# An antibody Fv against a regulator of ribonuclease activity B domain-containing protein

The starting design was an antibody Fv lying across a largely helical face of its target, a regulator of ribonuclease activity B domain-containing protein from Sphingomonas. Binding was never measured; all structures and effects here are computed predictions.

Target sequence: MTDEQLAEHFAEDDTLLEHLAGDGDRHEIPRDVDVGFVGDPEKLEALADALEAQGWDADEVYEGDDGEHVLEVVREQAITRELIHALTAGMLQIAEKYGVTYDGWGCHLEAGTDH

Starting design: VH: EVQLQQSGPELVQPGASVKISCKTSGYTSDNYYIHWVKQSHGKSLEWIGGIFSGTGSASYKQSFKDKATLTVDKSSSTAYMELNSLTSEDSAVYYCATVTGKYWGQGTLVTVSA VL: DILLTQSPAILSVSPGERVSFSCRASQSVDFLLHWFQQRINGSPRLLIEYTDDLASGIPSRFSGSGSGTDFTLTINSVESEDIADYYCQQNGVPPLTFGSGTKLEIK

A model of the two together, with the target as the first chain:
């Protein structure tokens, strides 16, 4: 993966983080962060085992609307810029290692309980 | 081929500021991240912060937030790091690097002398 | 911040010997651990990324292994051009940190 490819993914992360901040998200507050992968189901199952060993909760692999198989994993963490860039870089690399495609991250808005 | 060219060595007095440049070339895109790293003599490397050239958005290691300021000039493809309120502890070689670490500048020696 | 402890601080070996560099993280960094070479008066040079992926242009005598907290860089048959300092670096748990370094000397 090239520096240019990483920068493109980080720019997309930054855009999402800015939108969440504009909606009142407090990035430092931990919440469930979801990550998706698509690819061959046997490779996705091997990836799920590796990510569970790293503390991610993996869902069962399922077939999506287009017939492609999907793995979703979740872990509680903050979404500060540095943490999300680390997540994106790591997930892109592990997807490449297992021969599957990284399909992005998402989470709910976390504005904190004081509001 | 990607290349990072840094400005030359600096000899400065305590309390002064210095601004180090890092000119990038060989990219096919003008959107990239540049990291800055400090290496004190005989010691390991320490990450200072990083900046995205597309927006000029910067992030910093907490210990450097009041010491370093990162900027970028897209028209010249040059990233900058300014170090303020220099002390002898700031004497080091400073590197710029790409986010993957595949390309590094040659380093800029900053010497702070009384 | 994640402390990366490299041991030993100095390795002294003969040409052709197999050598291994140890890097231990204070907490798991998963597989997000990289190795750099720095020759005297040189900039850091990426050798291994993501634990075991050989960087482009790096000789196959270099290899990496490990996971979680314990990582190893290996040179199968040391050559004189391998005289350098070696650093591990993690980017799995912000902020990005580097190891203390191991100096390789050739007898």
């Amino acid at each position: 993966m090239t520096d240019e490819q990483l920068a493109e993914h980080f720019a997309e992360d930054d855009t999402l983080l800015e939108h969440l901040a504009g909606d009142g998200d407090r990035h430092e507050i931990p919440r469930d962060v979801d990550v998706g992968f698509v690819g061959d189901p046997e490779k996705l199952e091997a990836l799920a085992d590796a990510l569970e060993a790293q503390g991610w909760d993996a869902d069962e692999v399922y077939e999506g609307d287009d017939g492609e198989h999907v793995l979703e994993v979740v872990r509680e963490q903050a979404i500060t810029r540095e943490l999300i860039h680390a997540l994106t870089a790591g997930m892109l690399q592990i997807a490449e290692k297992y021969g599957v495609t990284y399909d992005g991250w998402g989470c709910h808005l976390e504005a904190g309980t004081d509001h | 081929e990607v290349q990072l060219q840094q400005s030359g060595p600096e000899l400065v007095q305590p309390g002064a500021s210095v601004k180090i440049s890092c000119k990038t070339s060989g990219y096919t895109s003008d959107n990239y991240y540049i990291h800055w790293v400090k290496q004190s003599h005989g010691k390991s490397l320490e990450w200072i912060g990083g900046i995205f050239s597309g927006t000029g958005s910067a992030s910093y290691k907490q210990s450097f937030k009041d010491k370093a300021t990162l900027t970028v000039d897209k028209s010249s493809s040059t990233a900058y790091m300014e170090l303020n309120s220099l002390t002898s502890e700031d004497s080091a070689v400073y590197y710029c690097a790409t986010v993957t670490g595949k390309y590094w500048g040659q380093g800029t020696l900053v010497t702070v002398s009384a | 911040d994640i402390l990366l402890t490299q041991s030993p601080a100095i390795l002294s070996v003969s040409p052709g010997e197999r050598v291994s560099f140890s890097c231990r993280a204070s907490q798991s960094v998963d597989f997000l651990l990289h190795w750099f070479q720095q020759r005297i008066n040189g900039s850091p040079r990426l050798l291994i990324e993501y634990t075991d992926d050989l960087a482009s242009g790096i000789p196959s005598r270099f290899s990496g292994s490990g996971s979680g907290t314990d990582f190893t860089l290996t040179i199968n048959s040391v050559e004189s051009e391998d005289i350098a300092d070696y650093y591990c670096q993690q980017n799995g748990v912000p902020p990005l940190t580097f190891g203390s370094g191991t100096k390789l000397e050739i007898k």

With each chain numbered sequentially, heavy-chain T98, V99 and T100 in CDR-H3 hydrogen-bonded to target D3, while heavy-chain T28 held target E4. Heavy-chain Y33 and F52 covered target A7, F10 and A11, and heavy-chain S59 reached target R81. The light chain lay mainly along the target helix from E82 to I94.

## The N-terminal helix and neighbouring contacts

The first mutant, combining heavy-chain T98L and T100I with light-chain D53Y, was predicted to be severely detrimental to binding. It could not be placed reliably on the target. Both threonine hydroxyls had bonded to target D3, and the aspartate to target Q93. Surrounding a carboxylate with hydrocarbon was probably costly, although no substitution was tested alone.

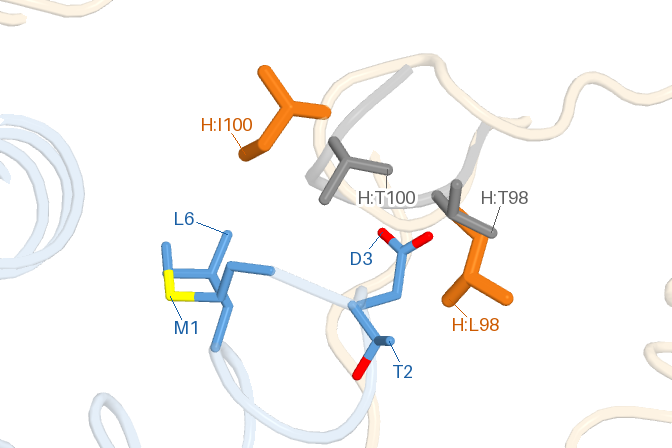
Heavy-chain T98L and T100I, laid onto the parent pose near target D3 and L6, with old side chains gray, new ones orange and target residues blue. In every panel, a dashed line is a polar contact in that particular model; the discussion ignores those that don't recur across predictions.

Next came heavy-chain F52L, which enhanced predicted binding. Phenylalanine had rested on target A11, whereas leucine reached A7, F10 and A11, suggesting that a branched side chain fitted this apolar patch better. Elsewhere, heavy-chain N31 gained a hydrogen bond to the target A7 backbone, and light-chain D30 a salt bridge with target R75. This mutant became the parent sequence.

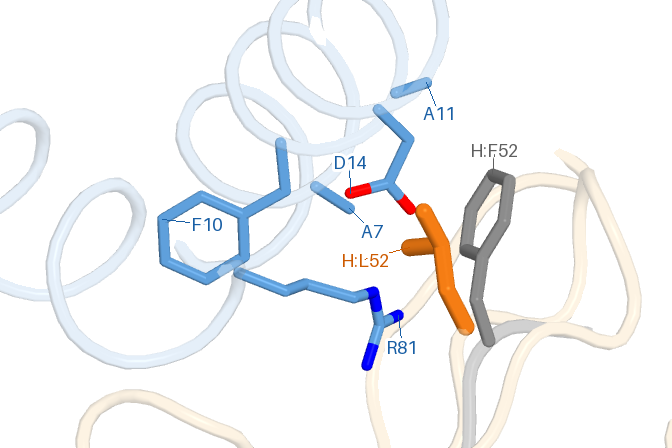
Heavy-chain F52L beside target A7, F10 and A11.

Modelling suggested that with heavy-chain S29T and Y33S the Fv lost affinity. The threonine added hydrogen bonds to target E4, but the serine gave up the tyrosine's packing against target F10, and heavy-chain L52 slipped off target A11. The lost packing apparently outweighed the new bonds.

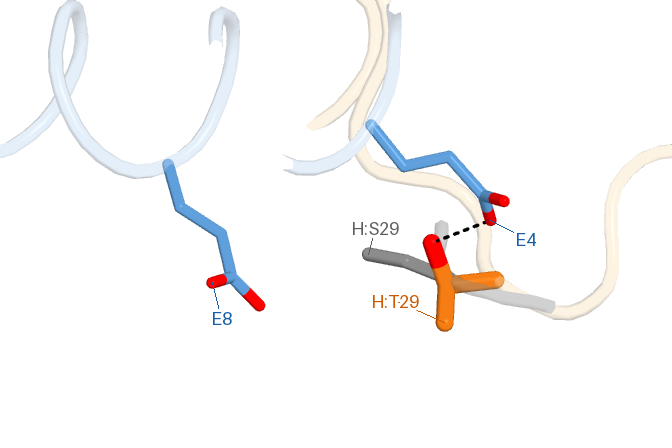
Heavy-chain S29T beside target E4 and E8.

The heavy-chain T100Y mutant was predicted to perform far worse than the parent sequence. Threonine had held target D3 through both backbone and hydroxyl; tyrosine lay against target A89 instead, and heavy-chain V99 also lost its backbone bond to D3. The ring was probably too large for this tight polar site.

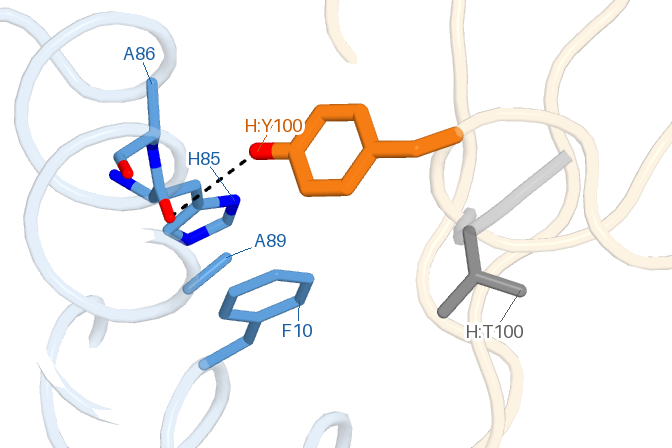
Heavy-chain T100Y near target F10, H85 and A89, with the parent laid onto the new pose.

For heavy-chain S59I with light-chain D30R and Y50H, the computed effect was strongly unfavorable. No dependable complex emerged, so any explanation rests on the old contacts. Isoleucine lacked the hydroxyl that had bonded to target R81 and E82, arginine reversed the charge facing target R75, and histidine shrank the ring against target A89 and Q93.

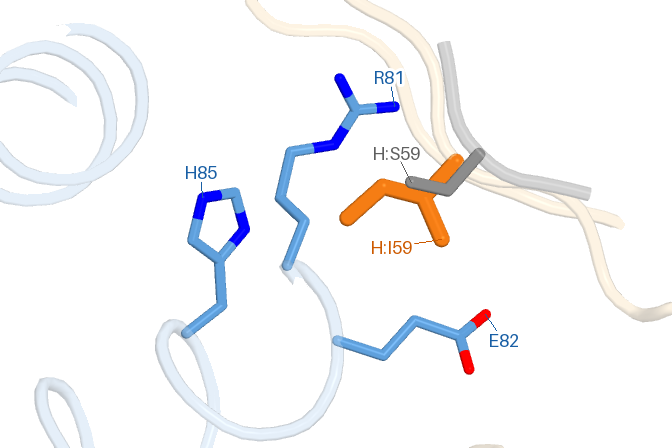
Heavy-chain S59I beside target R81, E82 and H85.

Heavy-chain T28V, Y32G and T98A together were highly detrimental to predicted binding, and left the binding mode uncertain. The tyrosine had only grazed target A7, though glycine may have loosened its loop. The threonines had bonded to target E4 and D3, so losing their hydroxyls was another plausible cause.

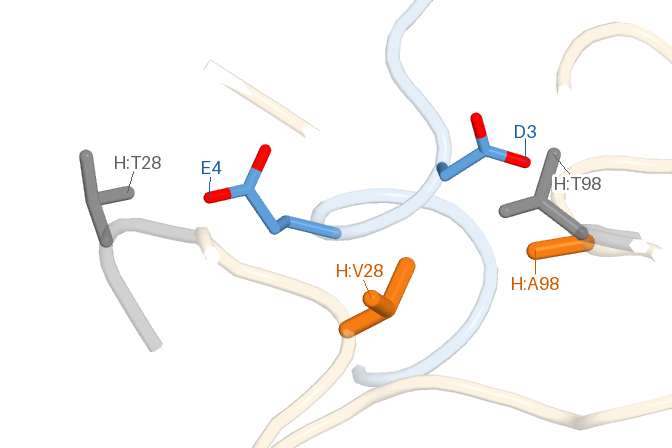
Heavy-chain T28V and T98A, laid onto the parent pose near target D3 and E4.

When heavy-chain Y27N was examined, modelled binding was essentially unaffected. Tyrosine had lain against target D3 and E4, and asparagine kept only the E4 contact, so the ring seemed to contribute little. The parent sequence kept its tyrosine.

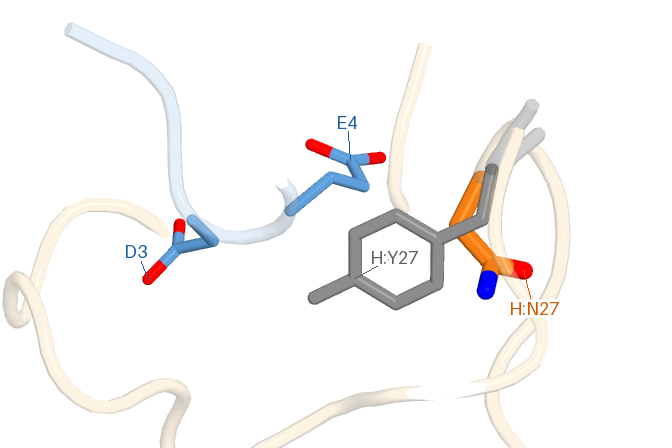
Heavy-chain Y27N beside target D3 and E4.

With heavy-chain L52N and S59I plus light-chain G92D, modelling suggested a large loss of affinity and gave no trustworthy placement. Asparagine put a polar group where leucine had covered target A7, F10 and A11, and isoleucine again removed the hydroxyl serving target R81 and E82. Aspartate added charge where glycine had skimmed target L83 and A86. Any of these could have contributed.

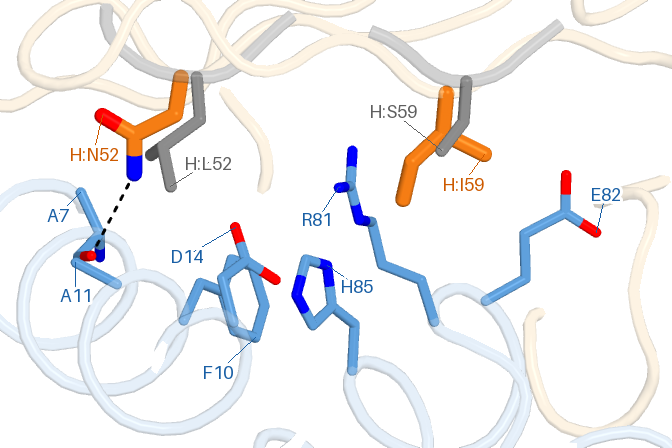
Heavy-chain L52N and S59I near target A7, F10, A11, R81 and E82.

The heavy-chain K102R mutant performed on a par with the parent sequence in the prediction and was not kept. Lysine had brushed target D3, while arginine bonded to the target M1 backbone. Lysine had made that bond in the starting design, so either cation seemed adequate.

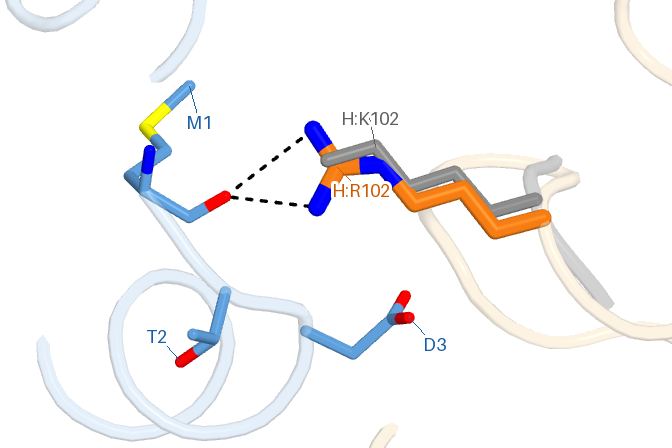
Heavy-chain K102R beside target M1, T2 and D3.

For heavy-chain N31D, the predicted effect was neutral, and asparagine stayed. Aspartate gave up the bond to the target A7 backbone and sat near the like-charged target E8. Both changes looked unhelpful, so the contacts did not explain the tolerance.

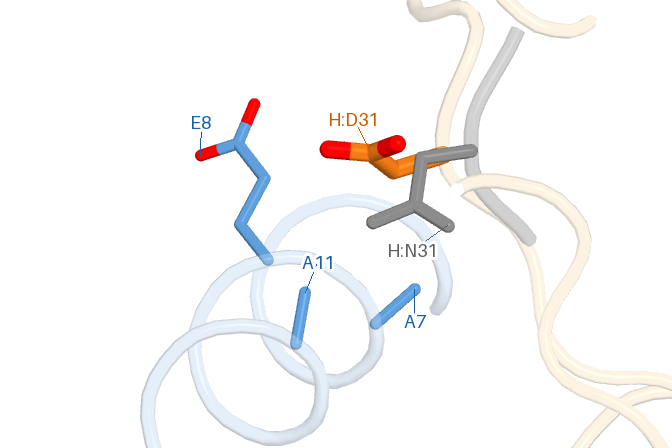
Heavy-chain N31D beside target A7, E8 and A11.

## The target helix from R81 to K97 and its surroundings

Pairing heavy-chain S57L with light-chain L32Y was predicted to be highly beneficial. The new leucine traded serine's hydrogen bonds to target R81 for packing against R81 and D14. On the light chain, leucine had scarcely reached target A86 and G90; tyrosine covered both and bonded to the A86 backbone. Such small residues leave a helix surface open, which plausibly suited a ring bearing a hydroxyl. Both substitutions entered the parent sequence, their separate contributions unknown.

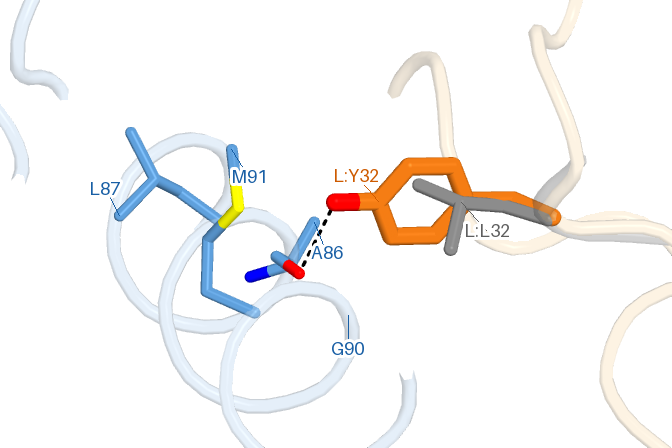
Light-chain L32Y beside target A86, L87, G90 and M91.

Heavy-chain T100V and Y103F were then examined with light-chain F31L, and predicted binding was greatly diminished, with no well-defined complex. Valine matched threonine's shape but lacked its hydroxyl for target D3, which heavy-chain Y103 had only brushed. Light-chain F31 had covered target Q54, G90 and I94, so losing that ring may also have mattered.

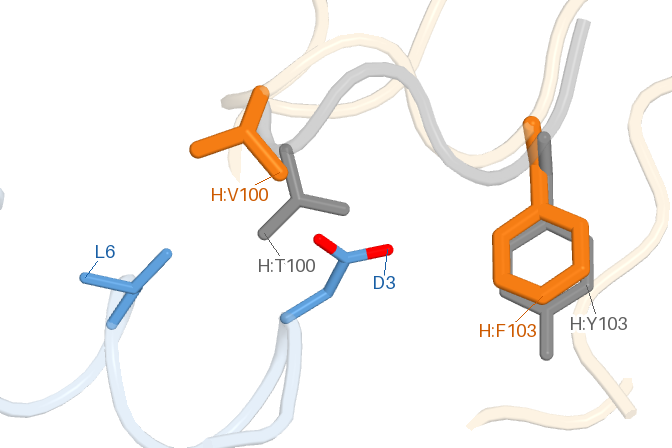
Heavy-chain T100V and Y103F beside target D3 and L6.

Modelling indicated that light-chain Y32P and Y50I cost the Fv affinity. Proline lost the tyrosine's hold on target A86 and G90. Isoleucine stayed against target Q93 and gained a backbone bond to target K97, but left G90. Stripping both rings from this flat surface was the likely cause.

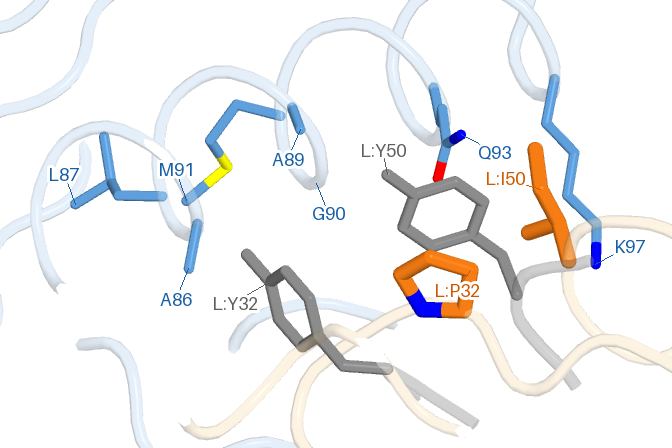
Light-chain Y32P and Y50I near target A86, G90, Q93 and K97.

The heavy-chain T55N mutant was predicted to bind about as well as the parent sequence and was set aside. Asparagine turned a glancing contact with target D14 into a hydrogen bond, which perhaps only replaced one to water.

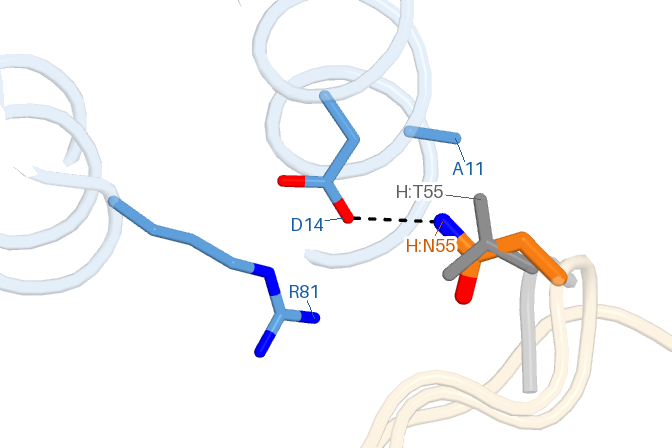
Heavy-chain T55N beside target A11, D14 and R81.

For light-chain D30K with Y50S, the computed effect was very unfavorable. Lysine replaced the salt bridge to target R75 with a like-charge approach, while serine bonded to target Q93 but no longer covered G90. Across the interface, heavy-chain T28 and S29 lost their bonds to target E4, suggesting that the whole Fv had shifted. New light-chain contacts with target K97 apparently did not compensate.

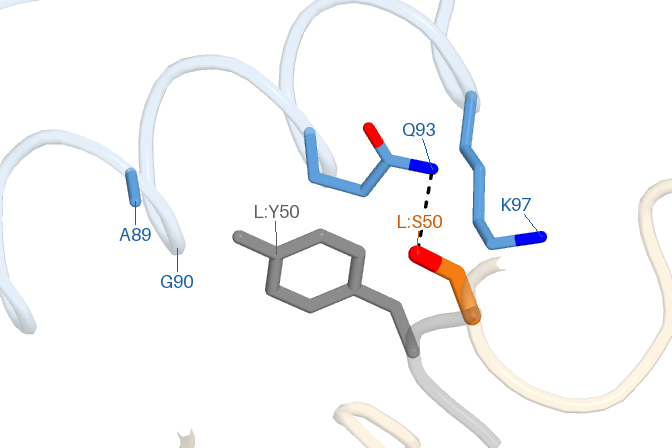
Light-chain Y50S beside target G90, Q93 and K97.

Heavy-chain L57W with light-chain F31L was markedly detrimental in the model. Tryptophan lay against target R81 and H85, leaving D14, and light-chain L31 kept only a faint touch on target Q54, leaving G90 and I94. Heavy-chain S59 and light-chain Y32 also lost their bonds to target R81 and A86, respectively. Too much bulk at one site, too little at the other, or both could explain this large drop.

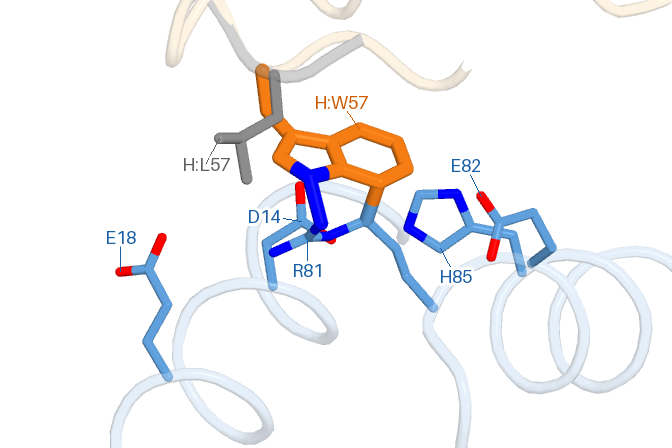
Heavy-chain L57W beside target D14, R81 and H85.

## The rim of the interface

Heavy-chain Y32F and G56D were examined with light-chain D30E, and predicted binding was enhanced. The contacts did not clearly say why. Phenylalanine grazed target A7 as tyrosine had, heavy-chain position 56 still made no steady contact, and glutamate preserved the salt bridge to target R75. Elsewhere, heavy-chain T55 settled against target D14. All three substitutions joined the parent sequence.

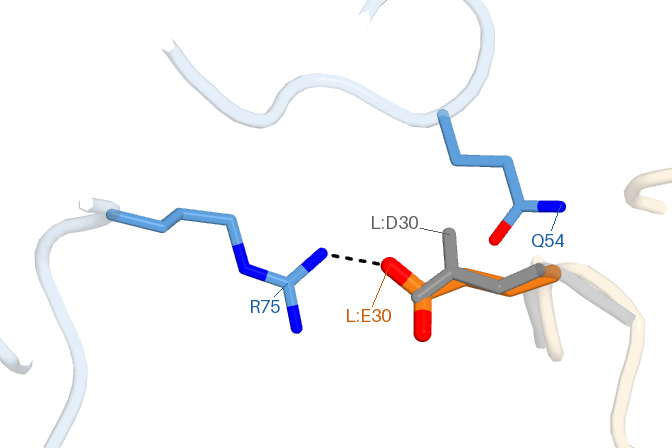
Light-chain D30E beside target Q54 and R75.

Modelling suggested that with light-chain D53F the Fv retained its affinity. Phenylalanine only skimmed target Q93 and E96, so the aspartate's hydrogen bond to Q93 appeared dispensable. The substitution was not carried forward.

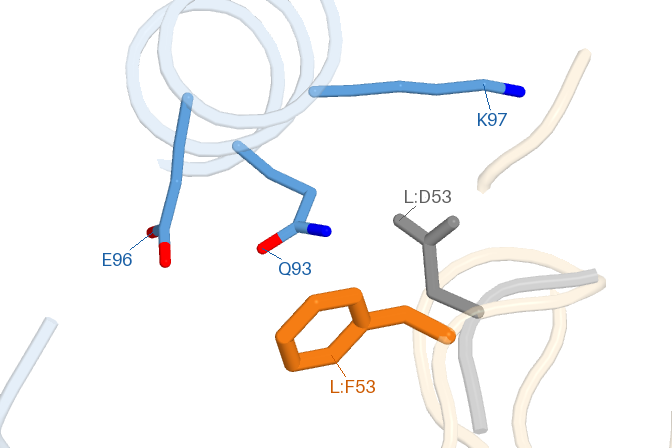
Light-chain D53F beside target Q93, E96 and K97.

## The interface as a whole

The best design carried heavy-chain Y32F, F52L, G56D and S57L with light-chain D30E and L32Y. Its interface was modelled with confidence, and it was predicted to bind far better than the starting design.

Final design: VH: EVQLQQSGPELVQPGASVKISCKTSGYTSDNFYIHWVKQSHGKSLEWIGGILSGTDLASYKQSFKDKATLTVDKSSSTAYMELNSLTSEDSAVYYCATVTGKYWGQGTLVTVSA VL: DILLTQSPAILSVSPGERVSFSCRASQSVEFYLHWFQQRINGSPRLLIEYTDDLASGIPSRFSGSGSGTDFTLTINSVESEDIADYYCQQNGVPPLTFGSGTKLEIK

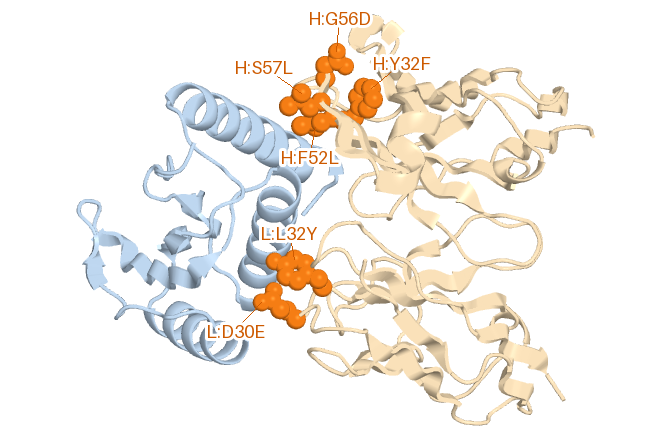
The final complex, with the target pale blue, the Fv pale orange and side chains that differ from the start as orange spheres.

On the heavy chain, the predictions favored small hydrogen-bonding side chains at the target's acidic N-terminus: T98 and T100 on target D3, supported by the heavy-chain V99 backbone, and heavy-chain T28 on target E4. They favored heavy-chain Y33 and L52 over the apolar patch of target A7, F10 and A11, and leucine at heavy-chain 57 with serine at 59 beside target R81.

On the light chain, they favored aromatic rings at positions 31, 32 and 50 around target G90, and an acid at light-chain 30 facing target R75. Most of these preferences were inferred from combined substitutions; only those at heavy-chain 52 and 100 were isolated.

The predictions argued against bulky or apolar replacements for the threonines at target D3, a positive charge facing target R75, and shrinking the rings that covered the helices. Adding a lone hydrogen bond at the periphery brought no predicted gain.